Q: How can a small protein grip a site that combines an exposed strand edge, greasy helix side chains and scattered arginines? The target is a thioesterase family protein from Alphaproteobacteria.

Target: MNPIIRFVITLVSASLASRVGVDDVTRTRMRVLPNDLDLNLHMTNARYLAIFDIAGMEFMIRAGLGRLMVGRGLRPLIGGRMIRHRFGVRPFERFTVSTRVLCWDDKWFYLDQRMETGRGVAAVVLTKGLVRDAGRAQTVRPDELLRSIGAAREAPSITPEIARWLAAEQMLRVQDDC

Starting minibinder: MEKVFESDNVVLYKDDKAWEVDVYSDDGRDTISLYVYINDDNDYDYTQENMVSVARFLYDEYYNN

This is the structural model for those sequences.
Amino acid sequence: MNPIIRFVITLVSASLASRVGVDDVTRTRMRVLPNDLDLNLHMTNARYLAIFDIAGMEFMIRAGLGRLMVGRGLRPLIGGRMIRHRFGVRPFERFTVSTRVLCWDDKWFYLDQRMETGRGVAAVVLTKGLVRDAGRAQTVRPDELLRSIGAAREAPSITPEIARWLAAEQMLRVQDDC
Amino acid sequence: MEKVFESDNVVLYKDDKAWEVDVYSDDGRDTISLYVYINDDNDYDYTQENMVSVARFLYDEYYNN
């Protein structure tokens, strides 16, 4: 219902906004709409993630990835997400989604997005994502991607939050006991 | 997604493509949801037993310090 309008507004606004670098933070302002909530006045995980994806689109466009995705057929791919909810949002509440890249390794970018309200941070999402070149059926390395948009630099150290998330995922590896 | 497990502070949901691992604080006001996408390209074992282990780890790291 309203997600298409919110998407289009953000797409147009981001396309007209100033460029950002990989170290910058974008802030996407939104408001809780009645159709963002269920009958119990709760926002579902799916709706949180959709809202965070729209904010992430602003970052990608302003970072200079929008032209590469259209011109070269590059596609973002999400490899994992962890969302932490601190408190519920309210009908018509204004909020801002801050989006930033925390760090990257030889395959993944690690993003932090926060739903900031006047009452504090309602939710935090950590996302690991990569960019795939559909024409070459290959993943684009983070350092190569950043070089392509003129933003090459050394990767920051992995943060404690990302390290904790990676430790949790490590528990899924098949153990080589014998 | 369908609920496939619920015990203490942990709820698991699953569909054909992913697990959702939900972990709650003791008062239920703070939650963590981890989305684990099933992927043949890695050496992960996507069993329910391992998802419970991940959930317990997250509970200890975030809520039982």

A: It must pair backbones, cover nonpolar surface and accommodate charge. Initially, binder strand residues 31–35 pair with target R81, I83 and H85, while a binder loop and helix meet target R164–V174. All structures and outcomes here are computed, not measured.

Q: The starting binder is the template until a mutant beats it. True or false: with I32->V, D43->F and L58->R, it binds about equally?

A: False; predicted binding is far worse. V32 no longer reaches target R84, and F43 forfeits the salt bridge to target R173. R58 brings charge against target M82 and W165, probably a poor match.

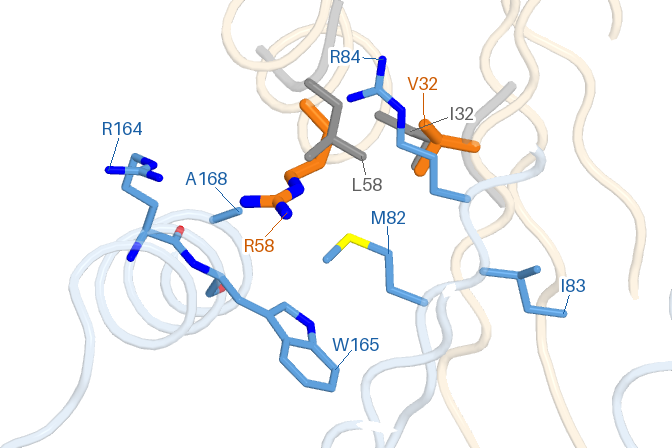
L58->R and I32->V near target M82, R84 and W165, with old side chains gray, new ones orange and target residues blue. Here and below, any dashes link polar atoms that lie close in one sampled model; the text follows the consensus of the predictions, so the two can differ.

Q: Do T31->V, Y35->F and S53->K affect binding?

A: Not appreciably, in the prediction. F35 loses the hydrogen bond to target N45 but keeps its packing and backbone pairing, so the hydroxyl looks dispensable. V31 and K53 add packing on target H85 and M171.

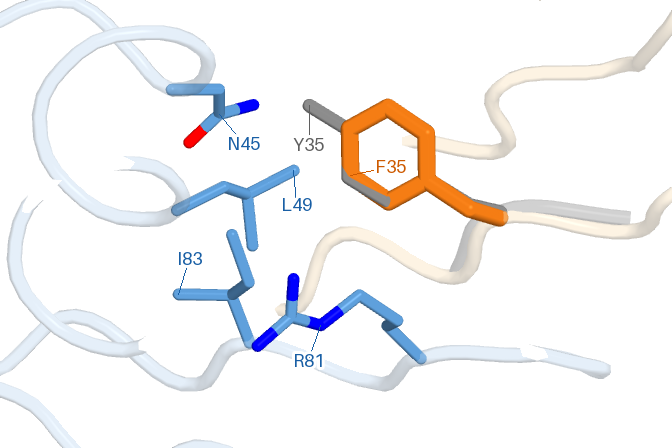
Y35->F beside target N45, L49, R81 and I83.

Q: Are D43->E, Y44->N and L58->P harmful or helpful?

A: Very harmful, by prediction. The pose shifts, and these positions let go of target R173, V174, L172 and A168. Proline probably also disturbs the binder's helix.

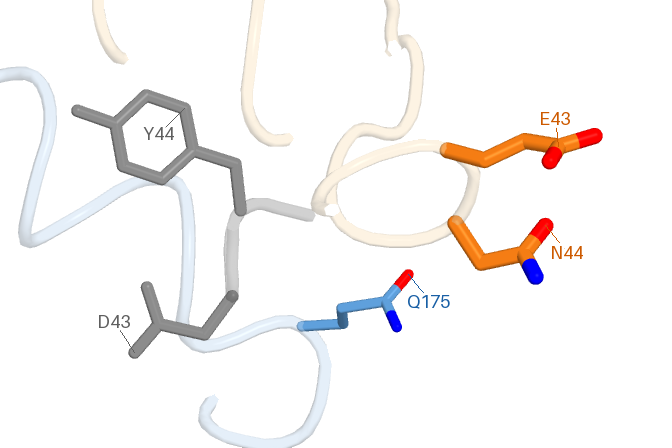
Y44->N and D43->E near target Q175, with the old binder laid onto the new pose.

Q: Should Y35->F, Y44->M and F57->L bind worse than the template?

A: Yes, far worse is expected. M44 trades target R173 for E169, and the smaller L57 misses target A167. Y35->F was tolerated earlier, so suspicion falls on the rings lost at 44 and 57.

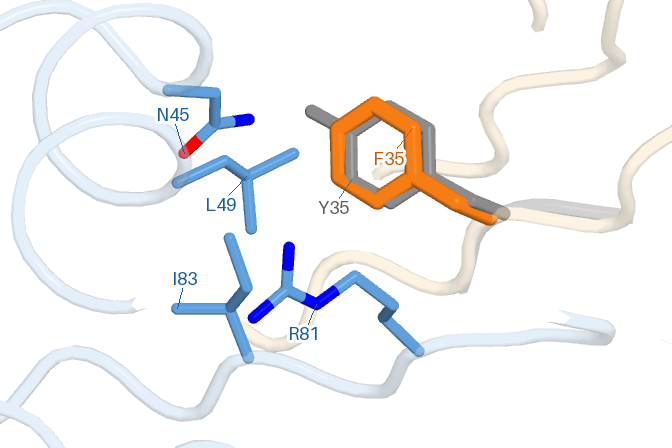
Y35->F among target N45, L49, R81 and I83.

Q: Do T31->H, S53->M and Y62->D give the target a stronger partner?

A: No, an equivalent one is predicted. H31 and M53 add packing on target H85 and M171. D62 swaps ring packing for salt bridges to target R84 and R164, but binder D30 loses R84, so the changes may cancel.

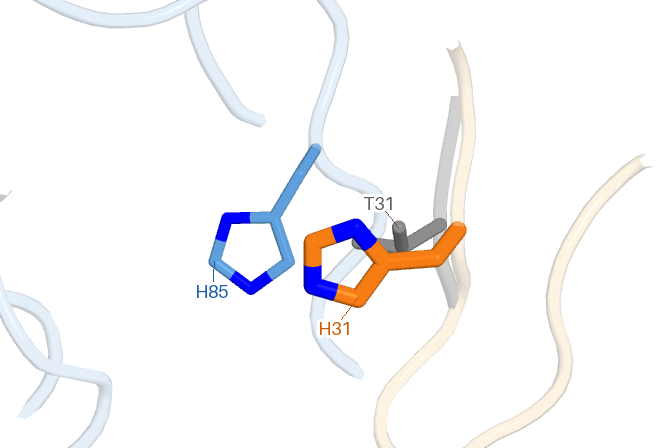
T31->H beside target H85.

Q: True or false: a mutant with V10->I, I32->Y and L34->D matches the template?

A: False; it is predicted far worse, with no reliable placement on the target. Binder V10 had no lasting contact, but L34 lay against target M82 and W165, where a carboxylate would plausibly be costly to bury.

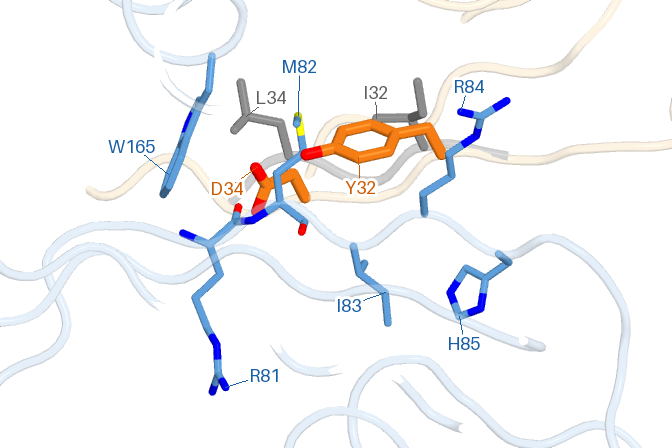
L34->D and I32->Y near target M82, R84 and W165, with the mutant laid onto the earlier pose.

Q: Do T31->V, I32->N and F57->Y change binding?

A: Predicted binding weakens sharply. Y57 keeps the old ring's contacts, and V31 was tolerated before. Polar N32 gives up target M82, making it the likelier cause.

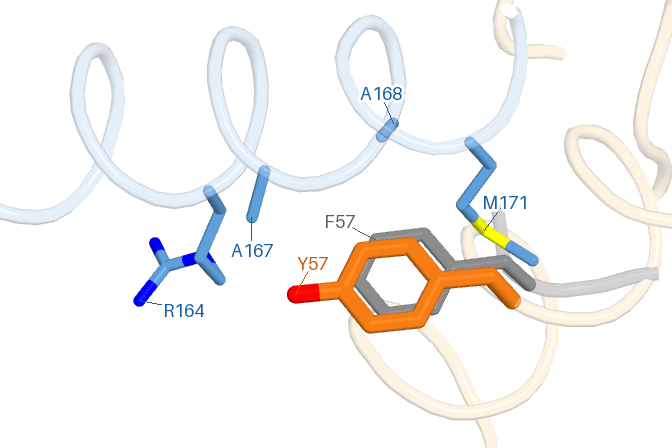
F57->Y against target A167, A168 and M171.

Q: Do D30->A, L58->M and E61->I help or harm?

A: They harm predicted binding. A30 cannot make the salt bridges to target R84 and R86, and M58 only grazes target A168. I61 still rests on target R164, without the complementary charge.

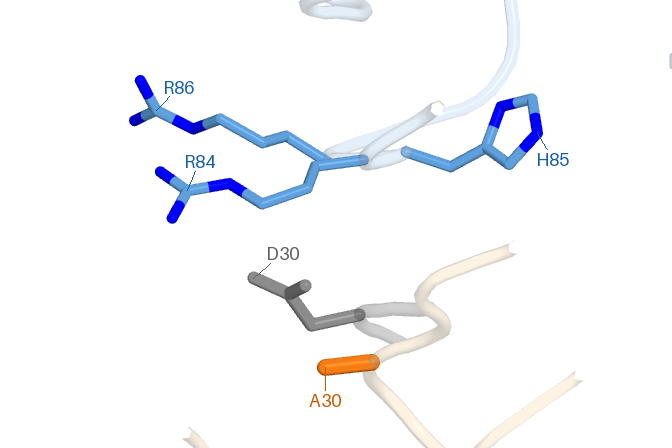
D30->A near target R84, H85 and R86.

Q: Should S33->F, D45->Q and V54->P fall below the template?

A: Yes, weaker binding is expected. F33 replaces a hydrogen bond to target N45 with packing, while Q45 keeps its backbone bond to target L172. P54 still touches target A168 and L172 but may strain the binder's helix.

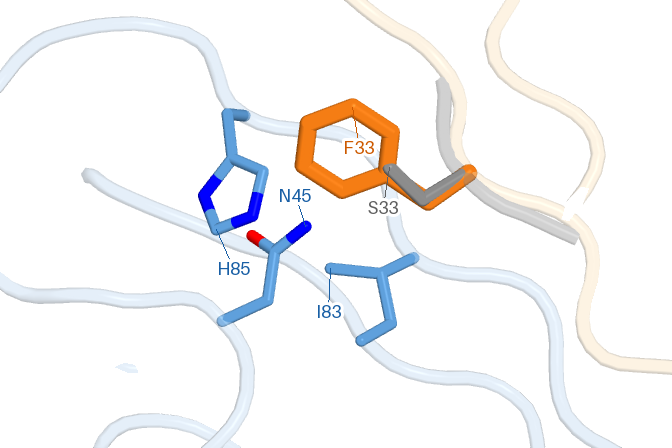
S33->F beside target N45, I83 and H85.

Q: Do I32->Y, D43->N and E61->D make a stronger partner?

A: No, a much weaker one is predicted. N43 keeps the backbone bond to target V174 but loses the salt bridge to R173. Y32 and D61 gain polar contacts with target R84 and R164, which apparently cannot compensate.

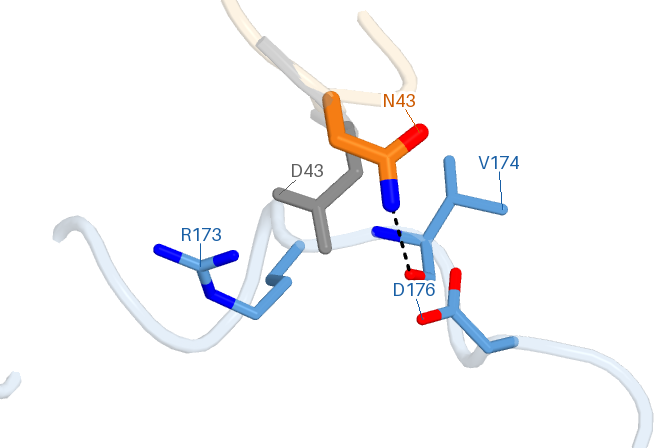
D43->N near target R173, V174 and D176.

Q: True or false: I32->Y, V36->T and Y44->M leave binding about equal?

A: False; modelled binding is far worse. T36 loses a faint touch on target L172, while Y32 and M44 keep their predecessors' partners. The contacts explain little, though both edits recur in poor mutants.

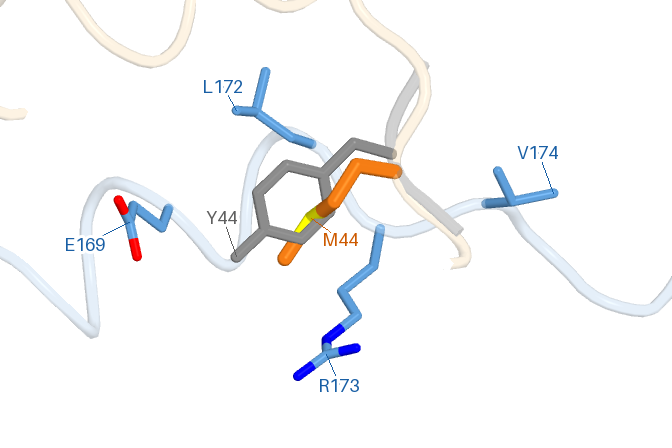
Y44->M beside target L172 and R173.

Q: Do D30->M, Y35->H and N50->D affect binding?

A: They weaken it in the prediction. M30 loses the salt bridges to target R84 and R86. The smaller H35 stops packing on target R81 and I83, and D50 may be repelled by nearby target D176.

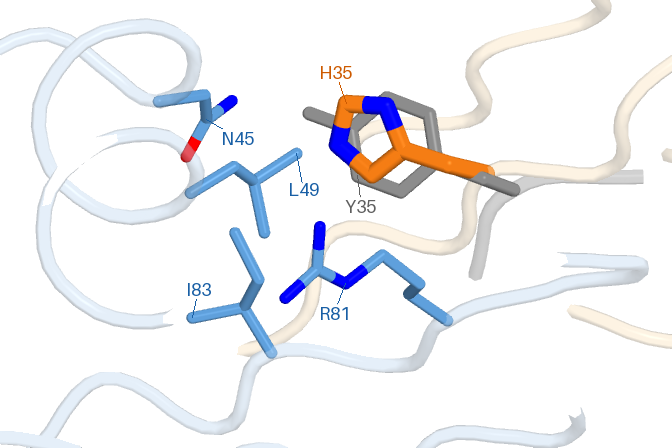
Y35->H near target L49, R81 and I83.

Q: Are E20->R, T31->L and N39->I harmful or helpful?

A: Helpful, by prediction, and this mutant becomes the template. I39 adds a hydrophobic contact with target L77, and binder Y37 gains a backbone bond to target G79. R20 and L31 lose hydrogen bonds to target N45 and H85, so the new packing may explain the gain, though no edit is isolated.

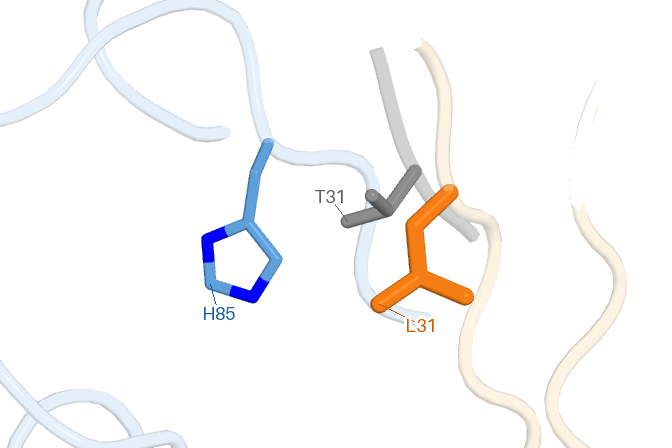
T31->L beside target H85.

Q: Should R20->F, L34->V and Y62->Q bind worse than this template?

A: Yes, predicted binding is worse, in a different pose. F20 reaches target L172, but V34 exchanges packing on target M82 and W165 for backbone bonds to G79 and R81, suggesting a slipped strand. Q62 loses target R84 and E161.

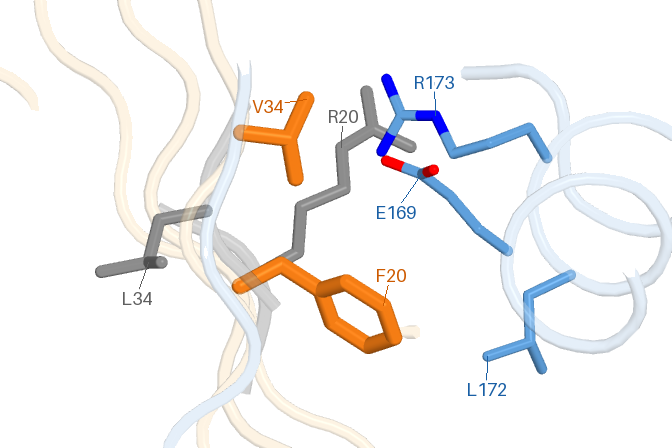
L34->V and R20->F near target E169, L172 and R173, with the old binder laid onto the new pose.

Q: Do S33->T, Y37->L and N42->L yield a stronger partner?

A: No, a comparable one is predicted. T33 and L42 drop hydrogen bonds to target N45 and K128, and L37 covers less of the target strand. Their bonds to target I83, G79 and R173 through the backbone persist, which may suffice.

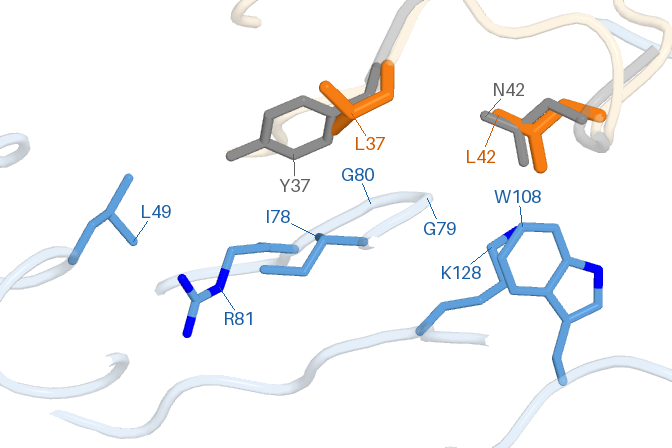
Y37->L and N42->L near target I78, G79, W108 and K128.

Q: True or false: D41->E, D43->H and Y62->D bind like the template?

A: False; the prediction is far worse, without a dependable pose. Binder D41 sat against target W108 and L130 with a salt bridge to R132, a fit that longer glutamate may spoil. D43 only brushed the target here, yet every mutant replacing it fares badly, so it may shape the loop.

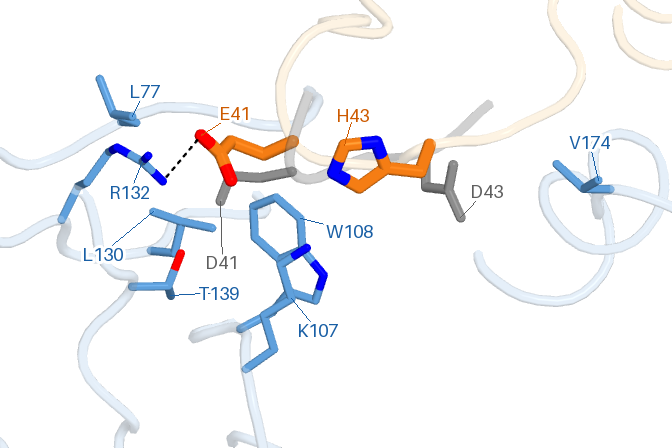
D41->E and D43->H near target W108, L130, R132 and V174.

Q: Do S33->Q, Y44->F and A55->G alter binding?

A: Predicted binding improves, making this the template. Q33 keeps the hydrogen bond to target N45 and adds one to H85, plausibly through its longer reach. F44 sheds hydrogen bonds to target K128 and E169 but retains the ring's packing. Position 55 has no lasting contact either way.

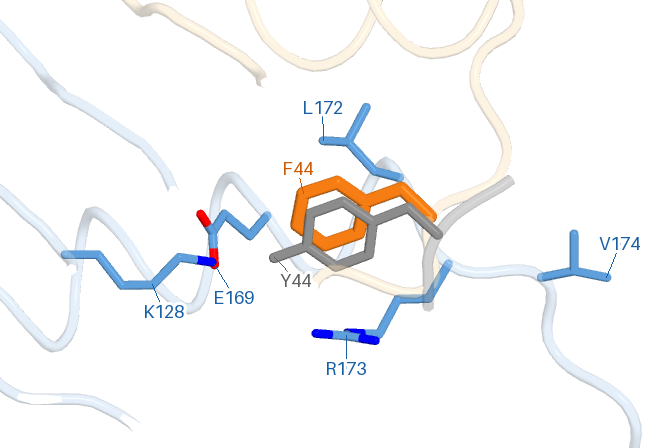
Y44->F against target E169, L172 and R173.

Q: Do L34->W, F44->R and D45->I harm or help?

A: They greatly harm predicted binding. R44 abandons the ring's packing on target E169, L172 and R173, and I45 loses the backbone bond to target L172. W34 extends to target E169 but may be too bulky.

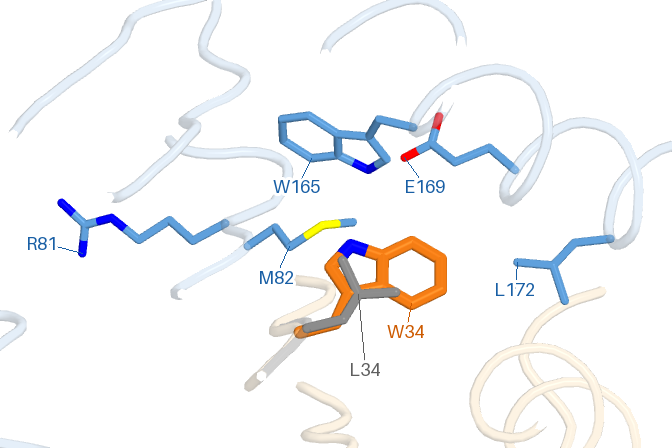
L34->W near target M82, W165 and E169.

Q: Which design is best overall?

A: The predictions favor the one carrying E20->R, T31->L, N39->I, S33->Q, Y44->F and A55->G, whose modelled interface is confident.

Final binder: MEKVFESDNVVLYKDDKAWRVDVYSDDGRDLIQLYVYIIDDNDFDYTQENMVSVGRFLYDEYYNN

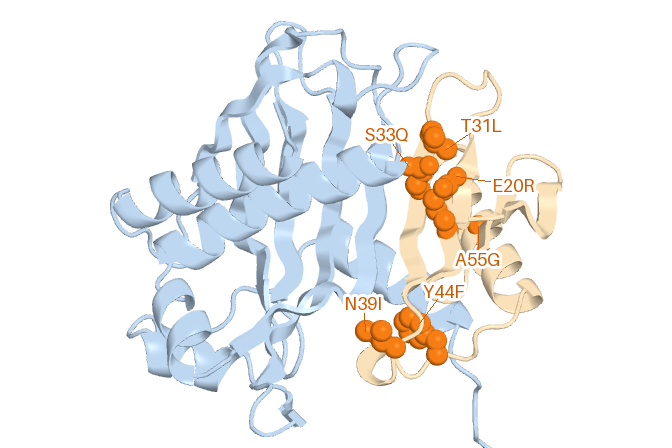
The final complex, target pale blue and binder pale orange, with side chains changed from the start as orange spheres.

Q: What does this target want from a binder?

A: Edits came in groups, so these preferences are inferred. The predictions favor a binder strand paired with target R81–H85, with I32 and L34 covering target M82, a six-membered ring at 35, and glutamine at 33 reaching target N45 and H85. Binder positions 31 and 53 look permissive.

In the binder's loop, they favor hydrophobic I39 on target L77, D41 by target R132, aspartate at 43, and a ring at 44 against target L172 and R173. Its helix should offer nonpolar V54, F57 and L58 around target A168.

They disfavor resizing binder residues 32 or 34, charge at 34 or 58, helix prolines, and giving up D30, D43 or the ring at 44.